Side-chain edits in a nanobody directed at a bacterial DUF503 protein

The target was a bacterial DUF503 domain-containing protein.

Target sequence: MGSSVFEVGDARLSDWTSRRRAATPPETKAVHVGTLEVGLAVHAAQSLKDRRRSVESLKRRIRNTFNAAVADLDDDPVPGRARIGVSCVSNDPRRLDAQMRAILEFIERVHLDLEVTDDAIEIIHL

Starting nanobody, numbered sequentially rather than by an antibody scheme: QVQLQESGGGLVQAGGSLRLSCAVSGSIFSVKFMGWYRQAPGKQREFVASIDRGGDTLYRDSVKGRFTISRDNAKNTVYLQMNSLKPEDTAVYYCNALVLTDDDPSFPNEYWGQGTQVTVSS

A model of the two together, with the target as the first chain:
Amino acid sequence: MGSSVFEVGDARLSDWTSRRRAATPPETKAVHVGTLEVGLAVHAAQSLKDRRRSVESLKRRIRNTFNAAVADLDDDPVPGRARIGVSCVSNDPRRLDAQMRAILEFIERVHLDLEVTDDAIEIIHL
Amino acid sequence: QVQLQESGGGLVQAGGSLRLSCAVSGSIFSVKFMGWYRQAPGKQREFVASIDRGGDTLYRDSVKGRFTISRDNAKNTVYLQMNSLKPEDTAVYYCNALVLTDDDPSFPNEYWGQGTQVTVSS
Repeated sequence: MGSSVFEVGDARLSDWTSRRRAATPPETKAVHVGTLEVGLAVHAAQSLKDRRRSVESLKRRIRNTFNAAVADLDDDPVPGRARIGVSCVSNDPRRLDAQMRAILEFIERVHLDLEVTDDAIEIIHL
Repeated sequence: QVQLQESGGGLVQAGGSLRLSCAVSGSIFSVKFMGWYRQAPGKQREFVASIDRGGDTLYRDSVKGRFTISRDNAKNTVYLQMNSLKPEDTAVYYCNALVLTDDDPSFPNEYWGQGTQVTVSS
């Protein structure tokens, strides 16, 4: 344990001199990050161009529909498969988990040339 | 509270046209996504068409070229123009929307209308 034996300010180490107390800011100031990692089969993709078109369309729809960051996670892409990452931030981890699941359901319902093959959702408290 | 109200359904002969409307009302900050689904008796609900906030549209293959989705952001209303209707298009059509409310403008919530019947006779 660090050498903090005092009650002071915020909870971070640079703010070591503090811990959360009943008089501290409400839980609504806590930062949580939701992540969704999705593996995709890209049906009928015969080239990397076909893959890019389908994946970029999905990423755009997610960004336009949800307040989310979206990235292609493949460094060395191949036709027929893709992996994307999605993230959101919130002060409410239960709502954030529900939102990540809503994004996953959205991906599954949008009738594109993409099929979800695996997924992982994590909620990270910072 | 957010409500979706469909209208425009009815009975039409094959080859005919109908225009469905869905108005979103309530404490709305933004309507992020709107779509139409349909369900025929004894079948699963299926996607028909969607339009997102950026205007990007997507259609089920069987309706491409016959159906057109559009939205009026000032009225928070989505439309589905259905041309060249076939008996296979007979179904209850449901409006779907992802909406940011005034109370929670950070994460959209999903809402469904109660459906409007479209019947295409041969």

All structures and outcomes were computed rather than measured, with effects on binding inferred from the interfaces of predicted complexes.

1. The first round made the edit p.Asp56Leu in the binder's CDR2, where the aspartate had formed a salt bridge with target Arg60. The modelled interface improved, and the edit was carried forward. Leu56 lay against Arg60 and Arg61 on a target helix. Arginine offers a hydrocarbon stem as well as a charged tip, and covering these side chains was probably worth more than an ion pair that had to compete with water.

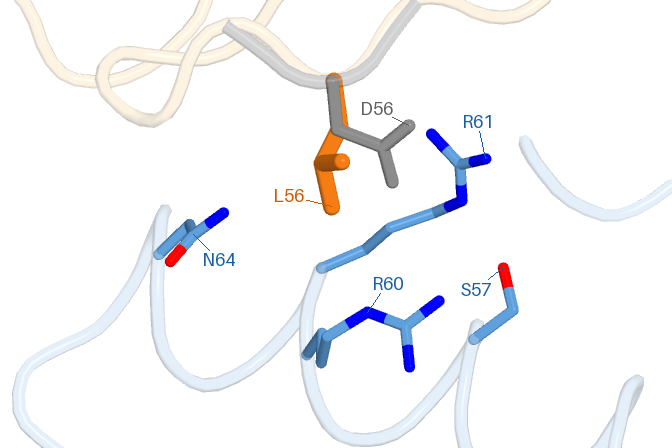
The p.Asp56Leu edit, with the old side chain in gray, the new one in orange, and target Ser57, Arg60, Arg61 and Asn64 in blue. Dashes in these pictures mark polar contacts in a single prediction; the text counts only contacts that most of the models share.

2. The edit p.Arg53Ser replaced a CDR2 arginine that, in the best design so far, only grazed target Asn64. This improved the modelled interface, and serine was kept alongside Leu56. Ser53 formed a hydrogen bond to the backbone of Asn64, although binder Leu58 lost its contact with target Val110. Arginine had made such a bond in the starting model, so serine's advantage may have lain in making it without immobilizing a long, flexible side chain.

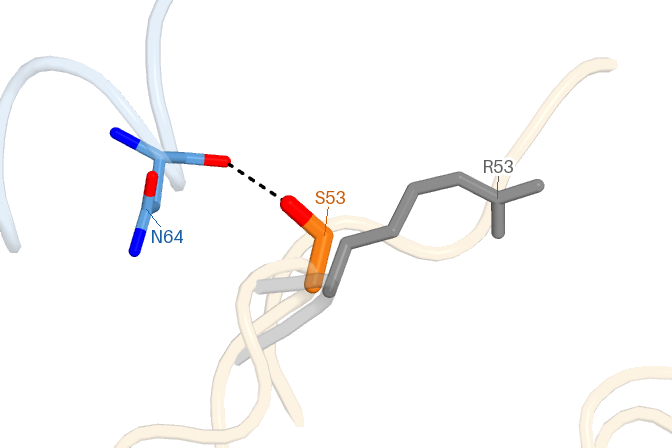
The p.Arg53Ser edit beside target Asn64.

3. Next door in CDR2, p.Asp52Ser changed a residue that both rested against target Asn64 and hydrogen-bonded to it. The modelled interface deteriorated sharply, and Asp52 was retained. The variant could not be placed reliably on the target, so its contacts were unknown. Serine is shorter and uncharged, and may have lacked either the reach to Asn64 or the aspartate's attraction to nearby target Arg61.

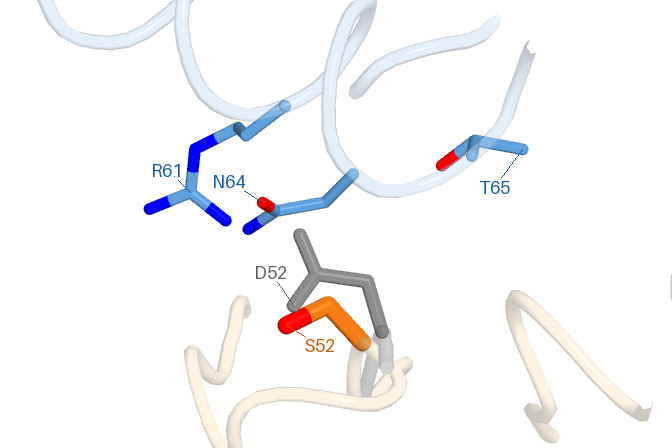
The p.Asp52Ser variant laid onto the earlier design's pose, with target Arg61, Asn64 and Thr65.

4. In CDR3, p.Glu110Trp replaced a glutamate that formed a salt bridge with target Arg109 while lying near the like charge of target Glu105. A large deterioration of the modelled interface followed, and the edit was dropped. Trp110 touched target Ala102, Glu105, Phe106 and Arg109 and hydrogen-bonded to the Ala102 backbone. Elsewhere, binder Phe33 gained contact with target Val110, but binder Asp52 and Leu98 lost their packing against target Asn64 and Thr65, respectively. Accommodating the indole may have shifted the binder away from more valuable contacts.

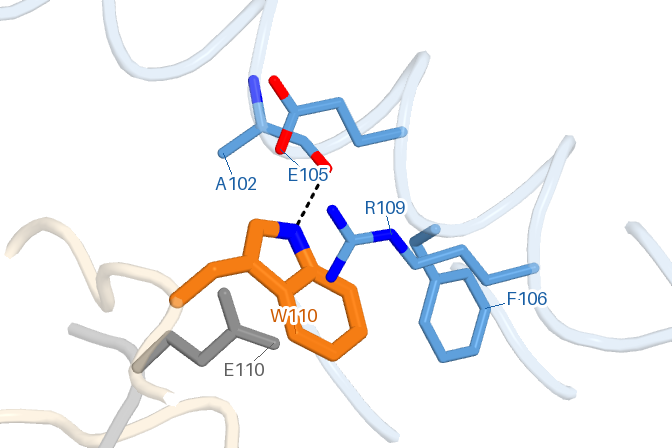
The p.Glu110Trp edit among target Ala102, Glu105, Phe106 and Arg109.

5. The edit p.Pro108Phe put an aromatic side chain in place of the CDR3 proline that sat against Phe66, in a target loop. The modelled interface deteriorated severely, so proline stayed. No dependable binding geometry emerged for the variant. Proline is compact and restricts the backbone, and its replacement could have both loosened CDR3 and crowded the space beside Phe66.

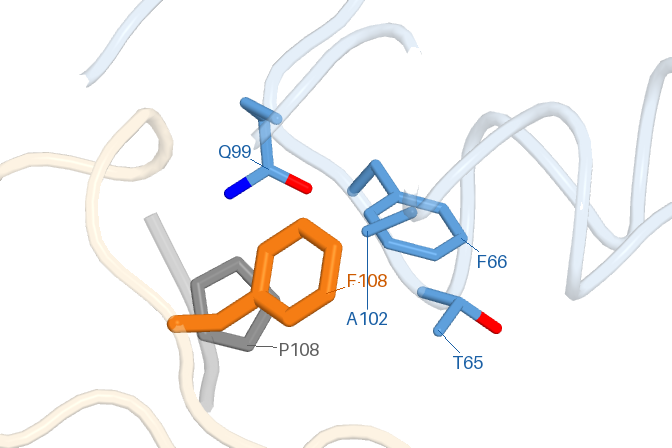
The p.Pro108Phe variant laid onto the earlier design's pose, with target Thr65, Phe66, Gln99 and Ala102.

6. With p.Glu110Gln, an amide of similar size replaced the CDR3 carboxylate that paired with target Arg109 and lay close to target Glu105. The modelled interface was essentially unchanged, and the best design so far kept glutamate. Gln110 made only glancing contact with either target residue. Losing an attraction and a repulsion together may have cancelled out, which suggested that the missing salt bridge alone did not account for the tryptophan result.

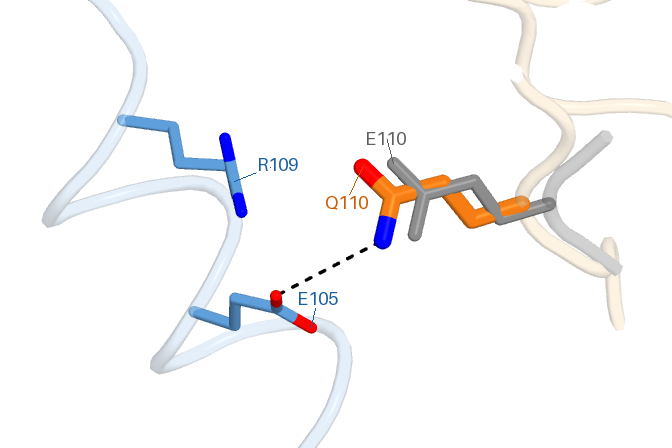
The p.Glu110Gln edit beside target Glu105 and Arg109.

7. The edit p.Pro108Tyr returned to the CDR3 proline that contacted target Phe66. The modelled interface deteriorated greatly, and the edit was discarded. The prediction left the binder's placement uncertain, with no trustworthy contacts to examine. Tyrosine's hydroxyl offered no evident remedy for the problem seen with phenylalanine, consistent with a need for proline's small size, its backbone constraint, or both.

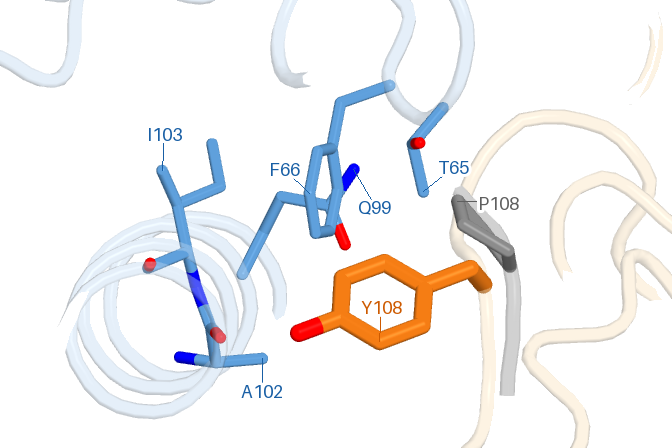
The p.Pro108Tyr edit with target Thr65, Phe66, Gln99, Ala102 and Ile103.

8. In CDR2, p.Leu58Phe enlarged a side chain that nestled against target Arg61, His111 and Leu112. The modelled interface deteriorated, and leucine remained. Phe58 still touched Arg61 and Leu112 but exchanged His111 for target Val110, and the backbone hydrogen bond between binder Thr57 and target Arg61 disappeared. The broad, rigid ring probably fitted less well between the target's helix and loop, disturbing its neighbor in the binder.

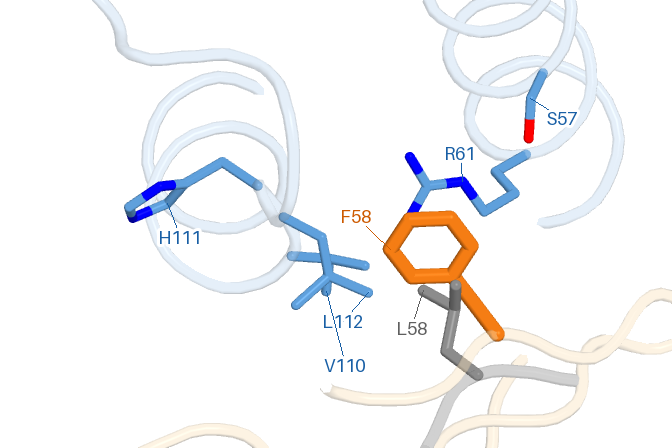
The p.Leu58Phe edit with target Arg61, Val110, His111 and Leu112.

9. The edit p.Lys32His altered a CDR1 lysine that lay against target Thr65. The result was a steep deterioration of the modelled interface, and Lys32 was kept. Because the variant had no well-defined position on the target, contacts could not explain the loss. A short, mostly neutral imidazole may simply have been a poor substitute for lysine's flexible stem and positive charge.

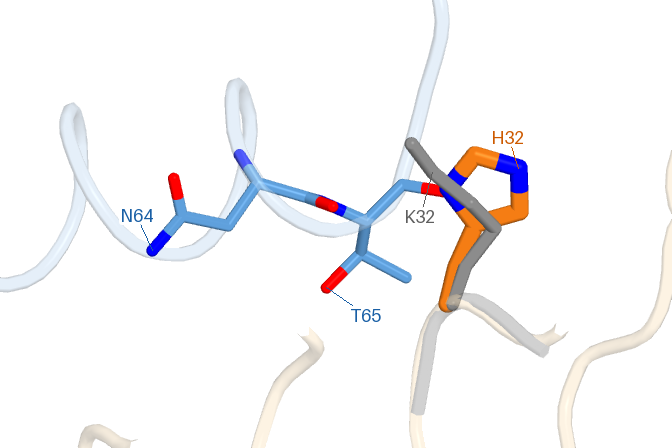
The p.Lys32His variant laid onto the earlier design's pose, with target Asn64 and Thr65.

10. Also in CDR1, p.Phe33Thr replaced a ring that spanned the target's helical residues Thr65 and Phe106. The modelled interface deteriorated markedly, and the edit was not adopted. Thr33 hydrogen-bonded to Thr65 and still touched Phe106, while binder Tyr37 and Leu58 gained contacts with target Arg109 and Val110, respectively. These additions apparently could not make up for the broad nonpolar surface of the phenyl ring.

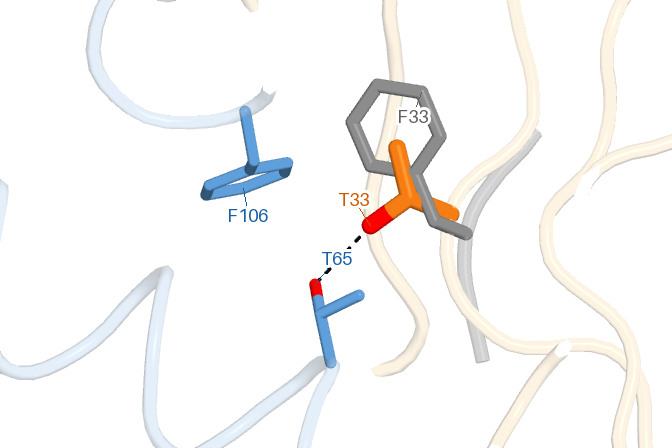
The p.Phe33Thr edit beside target Thr65 and Phe106.

11. The edit p.Leu98Ile substituted an isomer for the CDR3 leucine, which touched target Thr65 and Phe66 in the best design so far. The modelled interface deteriorated, leaving Leu98 in place. Ile98 kept those partners and added target Phe106, and binder Tyr37 reached target Arg109, so the contacts did not explain the result. Isoleucine branches closer to the backbone, which may have imposed a less comfortable local geometry.

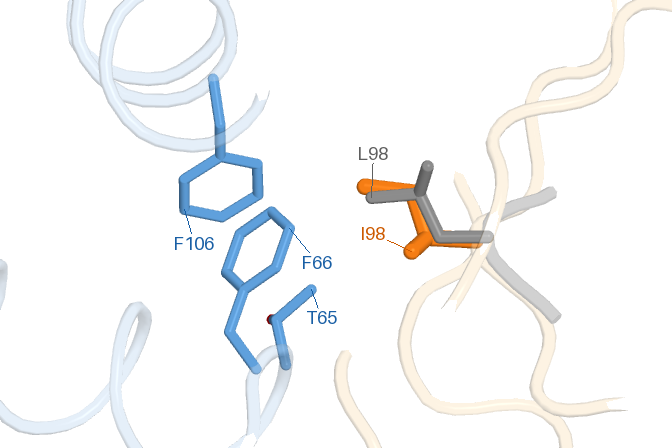
The p.Leu98Ile edit with target Thr65, Phe66 and Phe106.

12. Further along CDR3, p.Phe107Trp enlarged a ring seated between Cys88 and Ser90 on a target strand and Arg95, Leu96 and Gln99 on a target helix. This edit caused the modelled interface to deteriorate and was set aside. Trp107 touched the same residues, and binder Leu58 gained target Val110. With no lost partner to account for the outcome, one possibility was that the indole fitted awkwardly in a space suited to a phenyl ring.

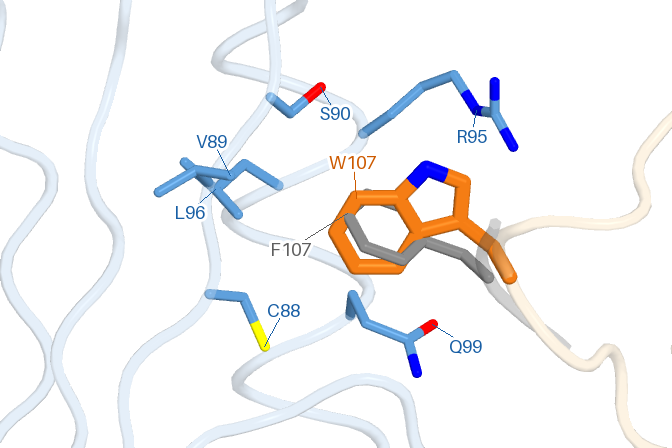
The p.Phe107Trp edit among target Cys88, Ser90, Arg95, Leu96 and Gln99.

13. The edit p.Asp52Gln lengthened and neutralized the CDR2 side chain that touched and hydrogen-bonded to target Asn64. The modelled interface deteriorated heavily, and aspartate stayed. The predicted complex was too uncertain for new contacts to be assigned. Glutamine, like serine, can form hydrogen bonds, so polarity alone seemed insufficient without aspartate's particular length or charge.

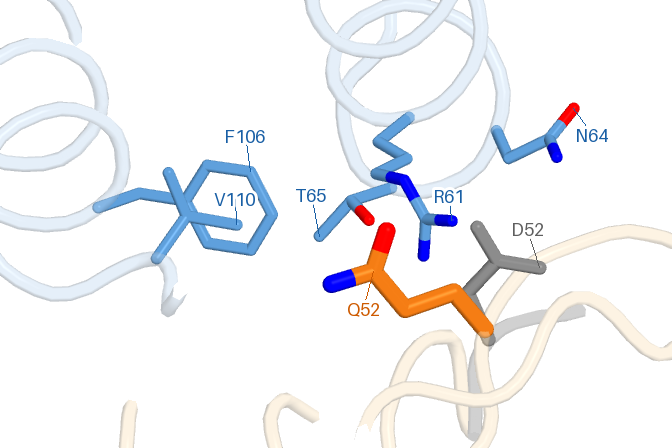
The p.Asp52Gln variant laid onto the earlier design's pose, with target Arg61, Asn64, Thr65, Phe106 and Val110.

14. With p.Leu58Arg, a positive charge entered the CDR2 position that contacted target Arg61, His111 and Leu112. The deterioration of the modelled interface was large, and the edit was rejected. Arg58 hydrogen-bonded to the backbone of target Val110 and touched His111, but left Arg61 and Leu112. Binder framework residue Phe47 also lost contact with His111. As with phenylalanine, leucine's fit was probably lost, and repulsion from Arg61 may have added to the cost.

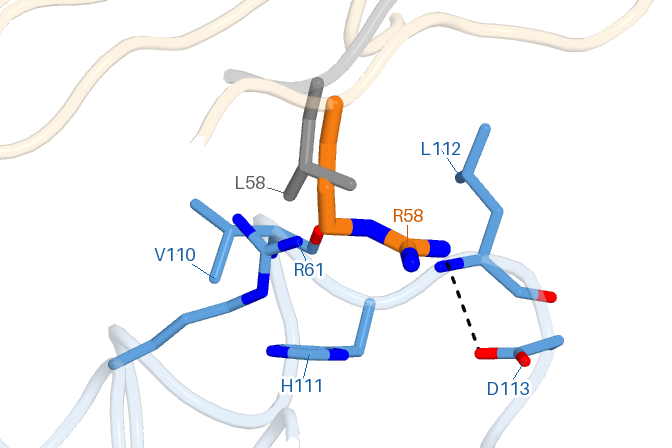
The p.Leu58Arg edit with target Arg61, Val110, His111, Leu112 and Asp113.

15. The edit p.Asp52Tyr placed a phenolic ring at the CDR2 site where aspartate leaned on target Asn64 and shared a hydrogen bond with it. The modelled interface deteriorated sharply, and Asp52 was again retained. No credible arrangement of the complex was obtained. Crowding may have contributed, but since small, medium and large neutral replacements had all fared badly, the simpler inference was that the short carboxylate itself mattered.

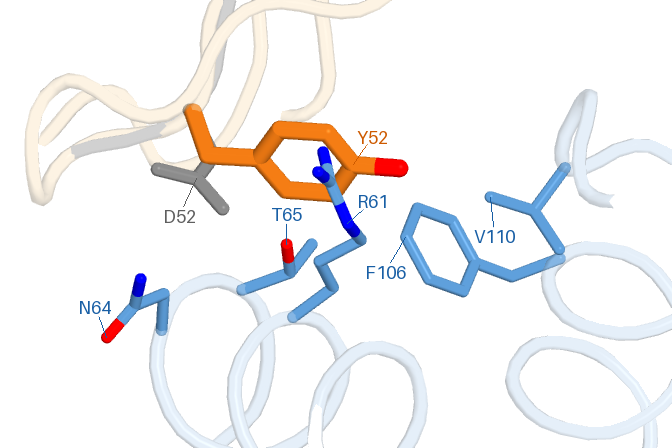
The p.Asp52Tyr variant laid onto the earlier design's pose, with target Arg61, Asn64, Thr65, Phe106 and Val110.

16. In CDR3, p.Phe107Leu put a smaller aliphatic group in place of the ring that contacted target Cys88, Ser90, Arg95, Leu96 and Gln99. The modelled interface underwent a major deterioration, and phenylalanine was kept. Leu107 reached only Arg95 and Gln99, although binder Leu58 gained target Val110. Leucine probably left the site underfilled. Together with the milder loss from tryptophan, this pointed to a preference for an aromatic ring of phenylalanine's size.

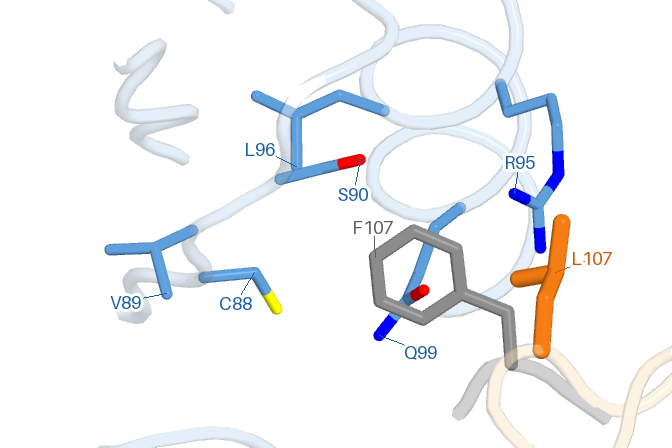
The p.Phe107Leu edit among target Cys88, Ser90, Arg95, Leu96 and Gln99.

17. The edit p.Ser106Gln lengthened a CDR3 residue that had only brushed target Asn67 and Arg95. The modelled interface improved, and the edit joined the best design so far. Gln106 formed a hydrogen bond to the backbone of target Val89, on the strand contacted by binder Phe107. The longer side chain probably brought its amide to a backbone group beyond serine's reach, adding a polar anchor beside the aromatic one.

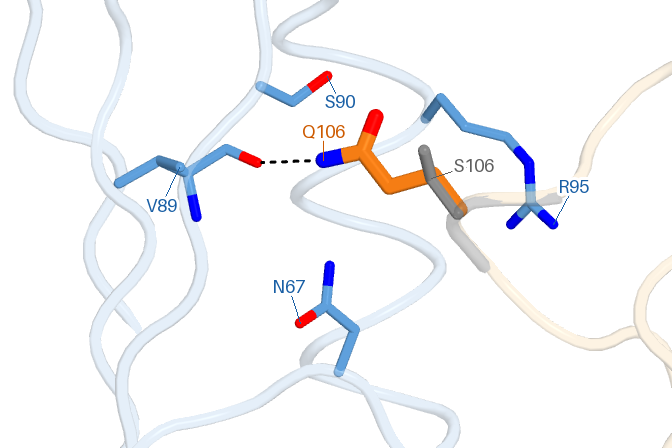
The p.Ser106Gln edit with target Asn67, Val89, Ser90 and Arg95.

The best design overall combined p.Asp56Leu, p.Arg53Ser and p.Ser106Gln. Its modelled interface was greatly improved over that of the starting nanobody and was predicted with confidence.

Final sequence: QVQLQESGGGLVQAGGSLRLSCAVSGSIFSVKFMGWYRQAPGKQREFVASIDSGGLTLYRDSVKGRFTISRDNAKNTVYLQMNSLKPEDTAVYYCNALVLTDDDPQFPNEYWGQGTQVTVSS

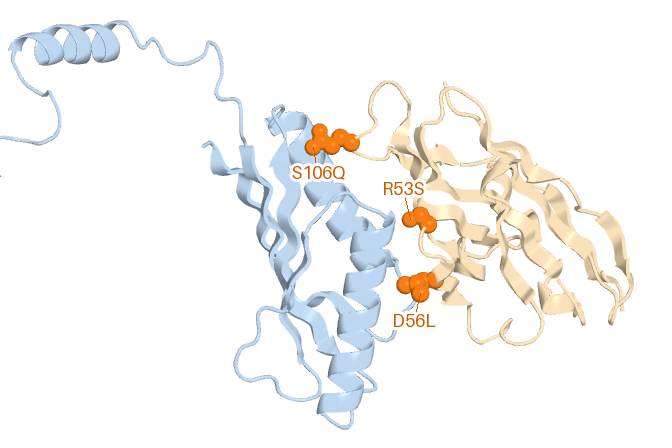
The whole final complex, with the target in pale blue, the binder in pale orange and the side chains that differ from the start as orange spheres.

Along the target helix bearing Arg61, Asn64 and Thr65, the predictions favored short polar groups flanked by nonpolar packing. Binder Asp52 and Ser53 supplied hydrogen bonds to Asn64, while binder Leu56 and Leu58 covered Arg61, with a backbone hydrogen bond from binder Thr57 between them. Around target Thr65, the preferred binder residues were a long, flexible lysine at 32, an aromatic phenylalanine at 33 and leucine rather than isoleucine at 98, with Phe33 and Leu98 also reaching target Phe106 in the final model.

In the binder's CDR3, the predictions favored a phenyl ring at 107 between the target's strand and helix, a compact proline at 108 against target Phe66, and a polar side chain at 106 long enough to reach the backbone of target Val89. Binder Asp104 and Asn109 engaged target Arg95 but were never varied, and binder position 110 accepted either glutamate or glutamine.

The predictions disfavored replacing binder Asp52, shrinking the rings at 33 or 107, placing arginine at 58, and adding aromatic bulk at 58, 107, 108 or 110, even where new contacts appeared. They favored preserving the closely fitted residues and seeking gains beside them, through nonpolar cover for the target's arginines and hydrogen bonds to its backbone.